# Exploring a minibinder interface on a Staphylococcus glyoxalase family protein

The target, a glyoxalase family protein from Staphylococcus: MELKHLNMVVRDVQKAKTFFEKYFDMTCFVNAGKQFVAMHDENHFVFNLIYGDDFKYPKELHIGFPQKSIEDVDAMYERLTKDGYASEEPTYTHNAYTFYFMSPAEFTIEIYHDVNQETKLKMPDYFKE

The starting design, a 91-residue minibinder: MSERQKQFRSTLEELKDKAKELGGSVAEKIEGLLEQLDNGEELSEQELVEALVDLAFEARDSAKSSASEELVTFLFKLIDQMVITIPASRQ

The predicted pose of the binder on its target:
């Protein structure tokens, strides 16, 4: 059993579509204008955007996009900061190198890399508790 | 008419009966779609989903009762079912 799709309500469907296509390589396969978009990722996970204007996501809600390396997290941070989305630098957490930012869809996105044992040995004493 | 369009048409007939009980514009939109199909128009998979989205938003904008909210819920479930099959058919 696996999670295979997500529906999110957004105030601007076309703006969110363009954002996810640009930064997350999503492919739109249904475009119903201002009302609805269906996209999929490279693994055929389905991500739908539904128009609505009577909502507010809690700040704890986020979706995450894993990256293959620490360097790829930094590259995403640089790209998103240059385009005005990210401002808080990536940090090491329990088992990840991660940053968060507010997306134009009004929910938080997490960009992260799971830190393996070899990487932990090279890091500051934070992981050596 | 393709098998997908035959199934879509059958679903529209069922929805028409439900929408008429509630009165209003959703039933009129369904009748228009049925006329398109009966006139031999072929709708792509994307166009079928777009038609369902149009119906769902019309129903949501018109919803005033629990029965009409049930119709809205049903329409969004149909959209989900159709959308999910499109990616699988393109592998």

The site lay across the target's β-strands, where hydrophobic residues such as F29, V30, F36 and V46 sat alongside polar H5, N7 and Q35. All structures and binding effects described here were inferred by computation, not observed in experiments.

From the binder's helix 3, V49 met target V30, V53 met target A32, Q35 and F36, and F57 lay against target Q35 and Y51. From helix 4, I79 and V83 touched target F36, while D80 hydrogen-bonded to target N7. Each variant was made from the baseline, the best design up to that point, and compared with it.

## 1. F57->Y, F76->M and V83->A

Binder F57 touched target Q35 and Y51. In helix 4, F76 met target I50, and V83 nestled among target F29, F36 and A38.

The calculation strongly disfavored this combination and could not place the binder reliably. Alanine may have left a hollow where valine had been, but no single change could be blamed.

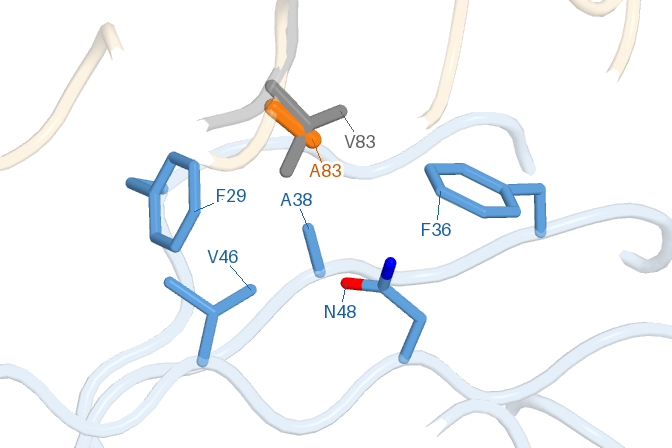
V83->A near target F29, F36 and A38, with the old side chain gray, the new one orange and target residues blue. In every panel, a dashed line is a polar contact in that particular model; a bond that most other predictions lack is treated as absent in the text.

## 2. E50->M and D54->N

Both changes removed negative charge from helix 3, where E50 rested on target A32 and D54 grazed target Q35.

The pair was computed to be neutral and was not kept. M50 only brushed target V30 and N31, and N54 found no lasting partner, suggesting that neither charge was essential here.

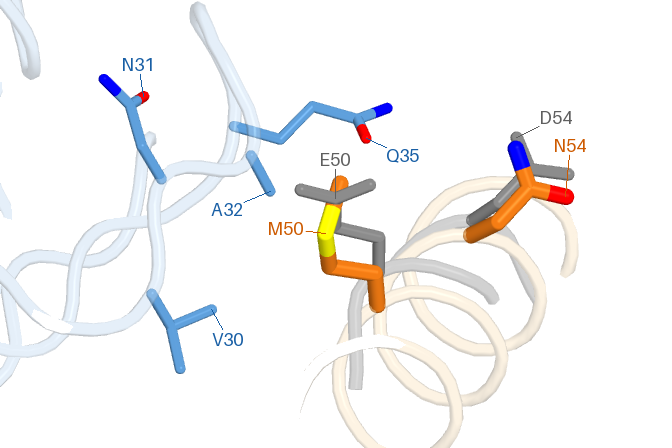
E50->M and D54->N beside target V30, N31, A32 and Q35.

## 3. Q46->P and I84->L

Binder Q46, in helix 3, leaned on target V30, while I84, in helix 4, contacted target H5.

This variant was favored by the calculation and became the baseline. P46 only skimmed target F29 and V30, but L84 reached target V46 as well as H5. In the loop after helix 4, binder A88 and S89 settled against target F29, and the A88 backbone hydrogen-bonded to target H44. Leucine's different branching may have suited this surface, though its effect was not separated from proline's.

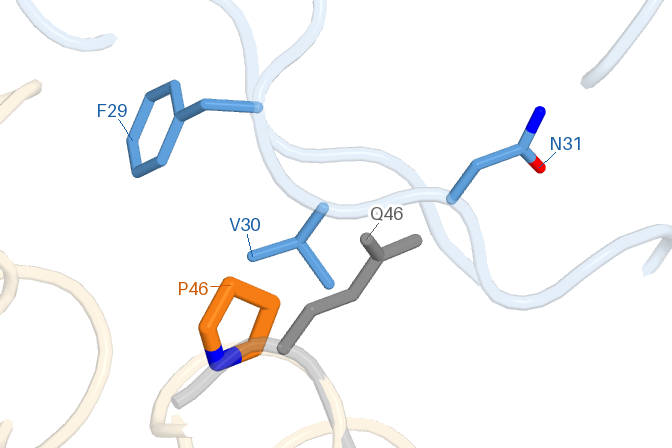
Q46->P beside target F29, V30 and N31.

## 4. P46->W and E50->G

These helix 3 residues made only glancing contacts, P46 with target F29 and V30, and E50 with target V30, N31 and A32.

Together the changes were computed to be highly unfavorable, with no dependable model of the complex. Tryptophan may have been too bulky, or glycine may have loosened the helix.

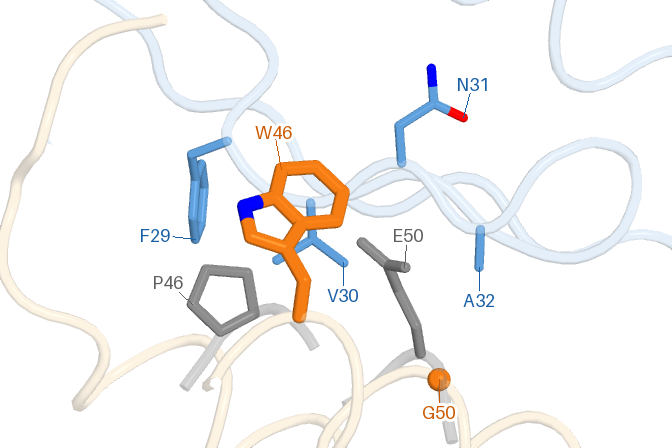
P46->W and E50->G near target F29, V30, N31 and A32.

## 5. F57->S and V83->H

Binder F57 lay against target Q35 and Y51, and V83 against target F29, F36 and A38. Both replacements were more polar.

The variant was strongly disfavored by the calculation, and its position on the target was uncertain. Losing the phenyl ring or pushing histidine into a hydrophobic patch could each have contributed.

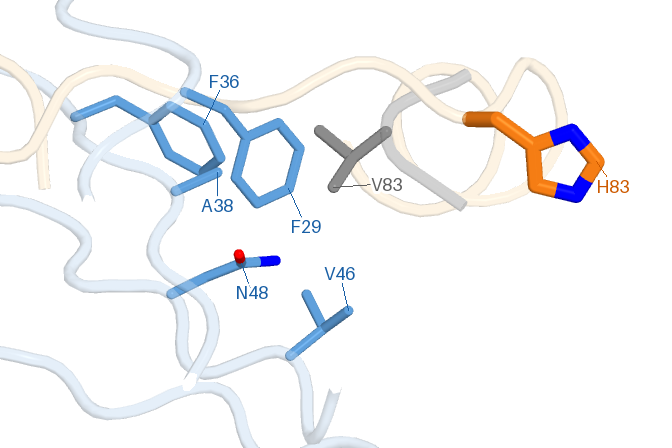
V83->H laid onto the baseline's pose, near target F29, F36 and A38.

## 6. V53->L and I79->F

Both hydrophobic side chains grew. V53, in helix 3, had touched target A32, Q35 and F36, and I79, in helix 4, had also met F36.

The enlargement was computed to be very unfavorable and gave no trustworthy docking arrangement. Space around target F36 may have been too tight for one or both.

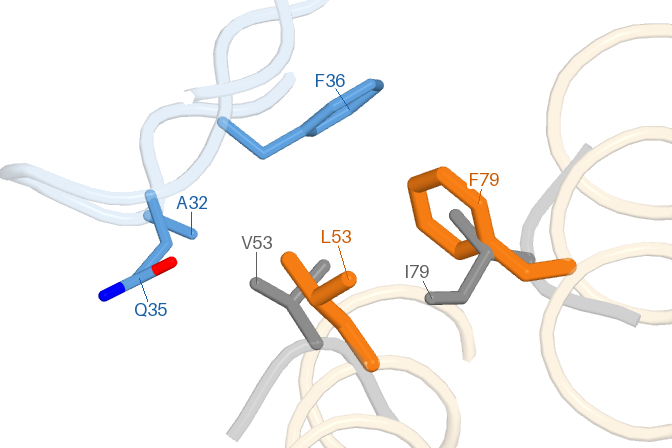
V53->L and I79->F around target A32, Q35 and F36.

## 7. F57->T

This change alone replaced the helix 3 ring that spanned target Q35 and Y51.

The calculation disfavored it. T57 kept contact with target Q35 but not Y51, and binder D80 lost its hydrogen bond to target N7. Threonine was probably too short to cover the same surface.

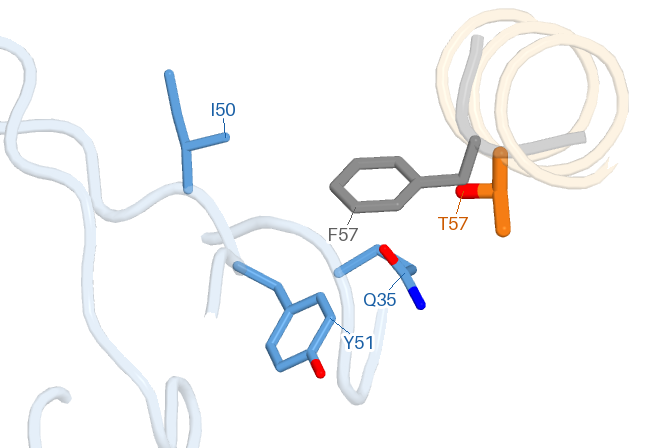
F57->T beside target Q35, I50 and Y51.

## 8. R90->L

R90 sat in the binder's terminal loop, without a regular partner on the target.

The computed effect was neutral, so the baseline stayed. L90 found no partner either. Binder Q91 replaced A88 and S89 against target F29, and the A88 hydrogen bond to target H44 disappeared. The loop seemed able to adopt comparable alternative arrangements.

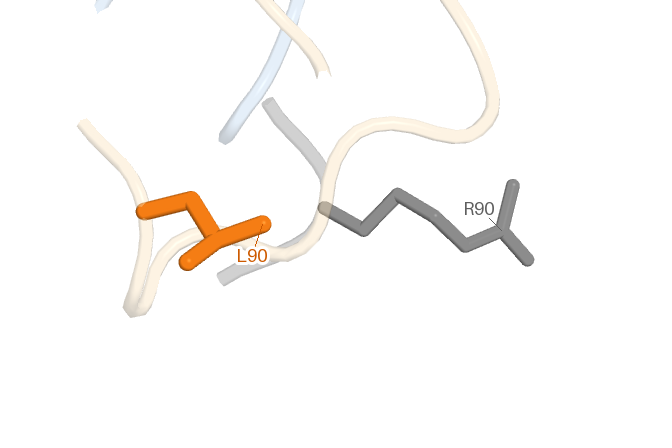
R90->L, with the old binder laid onto the new pose and no target residue close enough to draw.

## 9. Q5->N

This change shortened binder Q5, a helix 1 residue outside the interface.

The calculation showed no real preference, and Q5 was retained. N5 also stayed clear of the target. The hydrogen bond from binder A88 to target H44 again vanished, suggesting it contributed little.

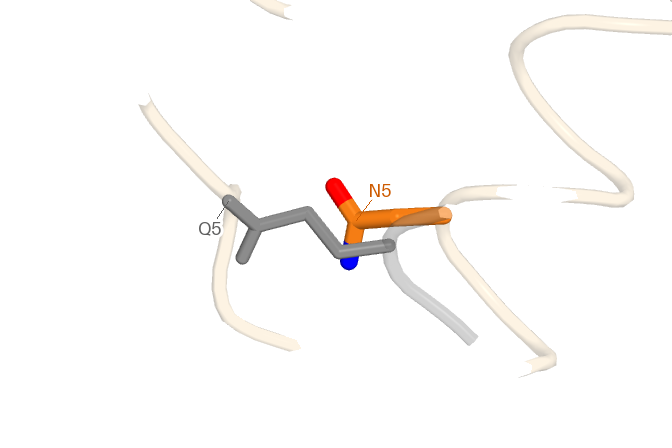
Q5->N, with no target residue near enough to show.

## 10. D80->M

In helix 4, D80 lay against target H5 and hydrogen-bonded to both H5 and N7.

Methionine was computed to be about equivalent and was not adopted. M80 contacted target F36 instead, while binder A88 left target F29. The new hydrophobic contact may have offset the lost hydrogen bonds in this baseline.

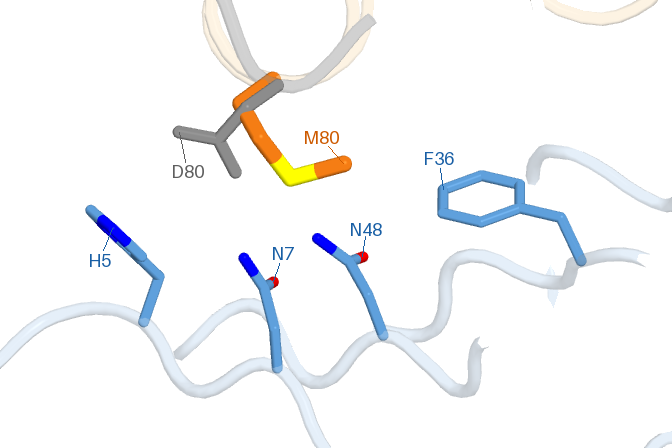
D80->M among target H5, N7, F36 and N48.

## 11. K6->R, E47->Q and D54->P

Neither K6 in helix 1 nor E47 in helix 3 engaged the target consistently. D54, also in helix 3, just reached target Q35.

The combination was computed to be favorable, and all three changes entered the baseline. R6 and Q47 remained off the interface, and P54 still only grazed target Q35, but binder E50 gained a hydrogen bond to the backbone of target N31. Proline often bends a helix and might have repositioned E50, although no variant isolated that change.

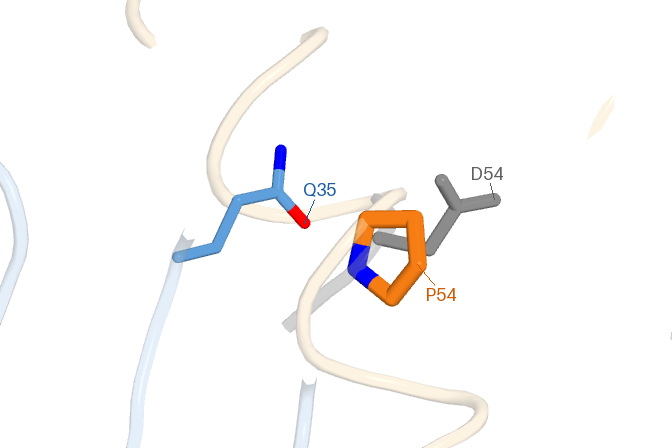
D54->P beside target Q35.

## 12. F57->L

Leucine kept binder position 57 hydrophobic but removed the ring that touched target Q35 and Y51.

The change was disfavored by the calculation. Like threonine, L57 reached only target Q35. Binder E50 traded its hydrogen bond and contact with target N31 for contact with A32, which binder V53 lost. New contacts from binder V49 to target F36 and binder F76 to target I50 did not compensate. Reaching Y51 apparently took more than hydrophobicity alone.

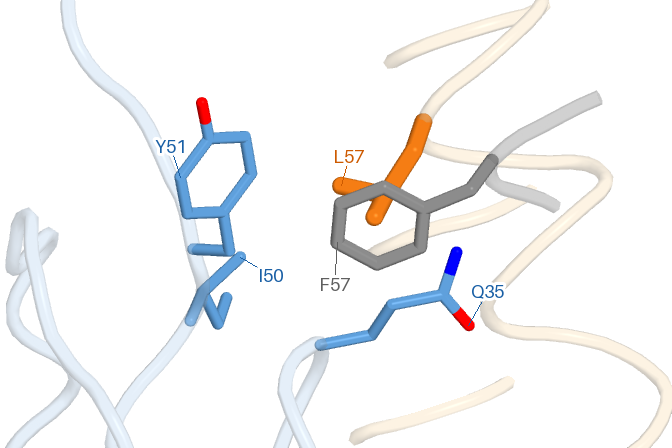
F57->L near target Q35, I50 and Y51.

## 13. V49->R, I79->V and L84->Y

V49, in helix 3, rested on target V30. In helix 4, I79 met target F36, and L84 met target H5 and V46.

The calculation heavily disfavored this set, leaving the binding geometry unresolved. Charge beside target V30, reduced coverage of F36 and crowding by tyrosine were all plausible causes.

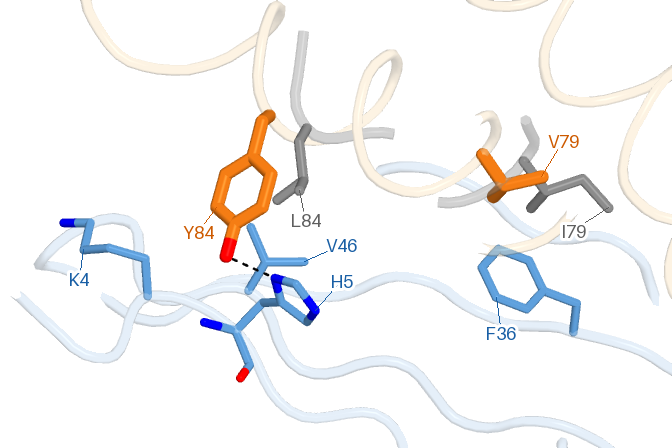
L84->Y and I79->V near target K4, H5, F36 and V46.

## 14. F57->R and A88->I

Binder F57 bridged target Q35 and Y51. Loop residue A88 touched target F29, and in this baseline its backbone hydrogen-bonded to target H40.

These changes were computed to be strongly unfavorable, and no reliable contacts could be assigned. Earlier results at position 57 made arginine a suspect, but isoleucine's role remained unknown.

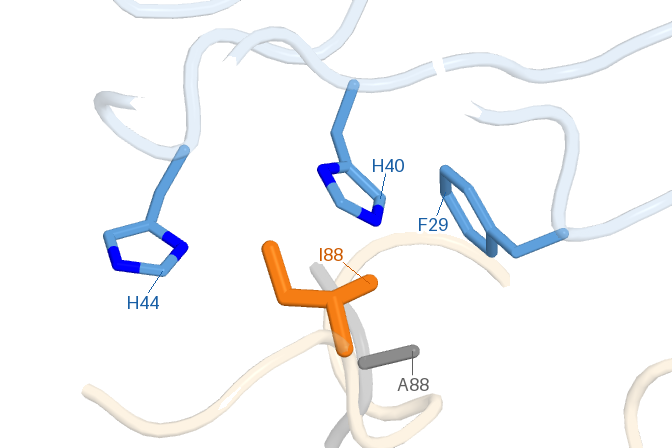
A88->I beside target F29, H40 and H44.

## 15. V49->E and F57->L

Both positions belonged to helix 3, with V49 against target V30 and F57 against target Q35 and Y51.

The pair was sharply disfavored by the calculation and lacked a convincing bound arrangement. F57->L alone had cost less on the same baseline, so glutamate probably added to the damage by putting charge against a hydrophobic residue.

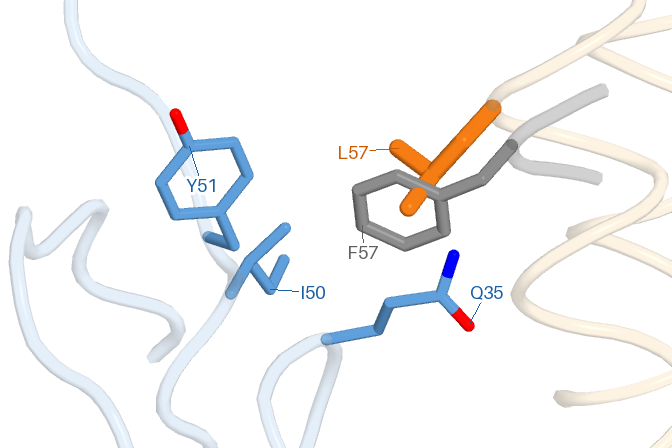
F57->L laid onto the baseline's pose, near target Q35, I50 and Y51.

## 16. A88->L

This change enlarged the loop alanine that touched target F29 and made a backbone hydrogen bond to target H40.

The calculation favored leucine, which joined the baseline. L88 lay against target F29, H40 and H44, without that hydrogen bond. Binder S89 lost contact with target F29, and binder Q91 with target H44. Broader coverage of these rings by one side chain likely outweighed the losses.

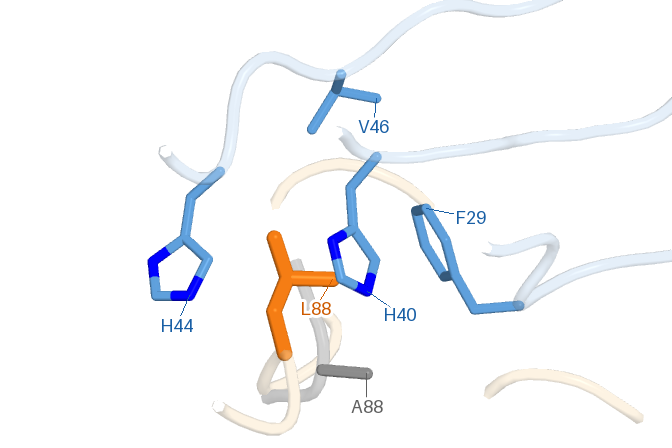
A88->L among target F29, H40, H44 and V46.

## 17. D80->M

This helix 4 change returned on the updated baseline, where D80 still touched target H5 and hydrogen-bonded to H5 and N7.

Here it was computed to be unfavorable. M80 again exchanged those interactions for contact with target F36. The contacts did not explain why a previously neutral trade now carried a cost, but its value evidently depended on the rest of the binder.

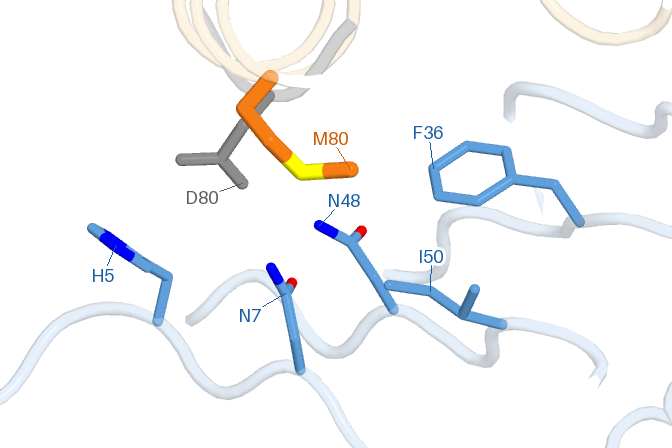
D80->M near target H5, N7, F36, N48 and I50.

## 18. L78->T, D80->M and P87->M

Binder L78 in helix 4 and P87 in the loop had no persistent target partners, whereas D80 hydrogen-bonded to target H5 and N7.

The calculation strongly disfavored the variant and produced no credible placement. The penalty exceeded that of D80->M alone, perhaps because threonine weakened the helix or losing proline loosened the loop.

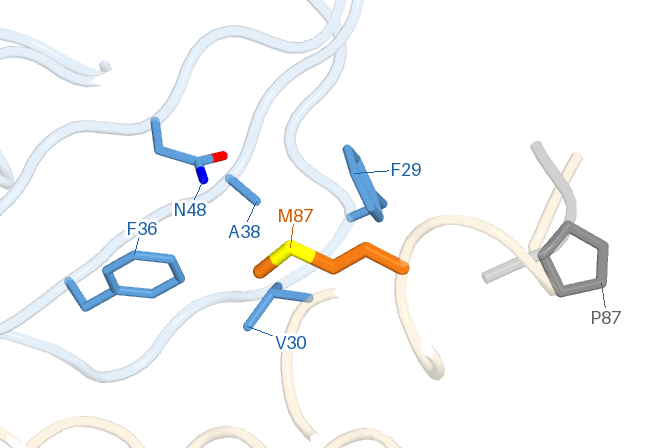
P87->M laid onto the baseline's pose, with target F29, V30, F36, A38 and N48.

## The final design

The best design overall came from variant 16: MSERQRQFRSTLEELKDKAKELGGSVAEKIEGLLEQLDNGEELSEPQLVEALVPLAFEARDSAKSSASEELVTFLFKLIDQMVLTIPLSRQ

It carried K6->R, Q46->P, E47->Q, D54->P, I84->L and A88->L. It was computed to be far more favorable than the start, with a confidently predicted interface.

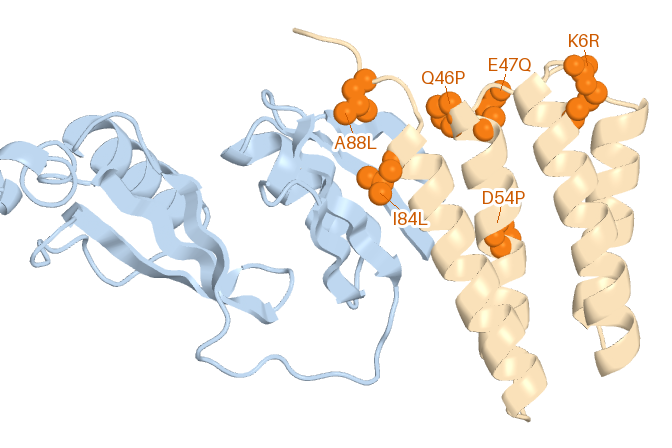
The final complex, with the target pale blue, the binder pale orange and side chains that differ from the start as orange spheres.

## What this target wants from a binder

The predictions favored closely fitted hydrophobic side chains across the strands: binder V49 on target V30, binder V53, I79 and V83 around target F36, and binder L84 on target H5 and V46. At position 57, phenylalanine reached both target Q35 and Y51 and outperformed threonine and leucine. In the loop, I86 touched target F29, and leucine at 88, covering target F29, H40 and H44, was the only change favored in isolation.

Polar side chains completed the modelled interface. Binder E50 and R60 hydrogen-bonded to the backbones of target N31 and Y51, respectively, and binder Q91 to target T27. Aspartate at 80, bonding to target H5 and N7, was a safer choice than methionine.

The predictions argued against removing the ring at binder position 57. They also cautioned against charge at 49, extra bulk at 53 and 79, and a smaller or polar residue at 83, although those warnings came only from variants that combined several changes.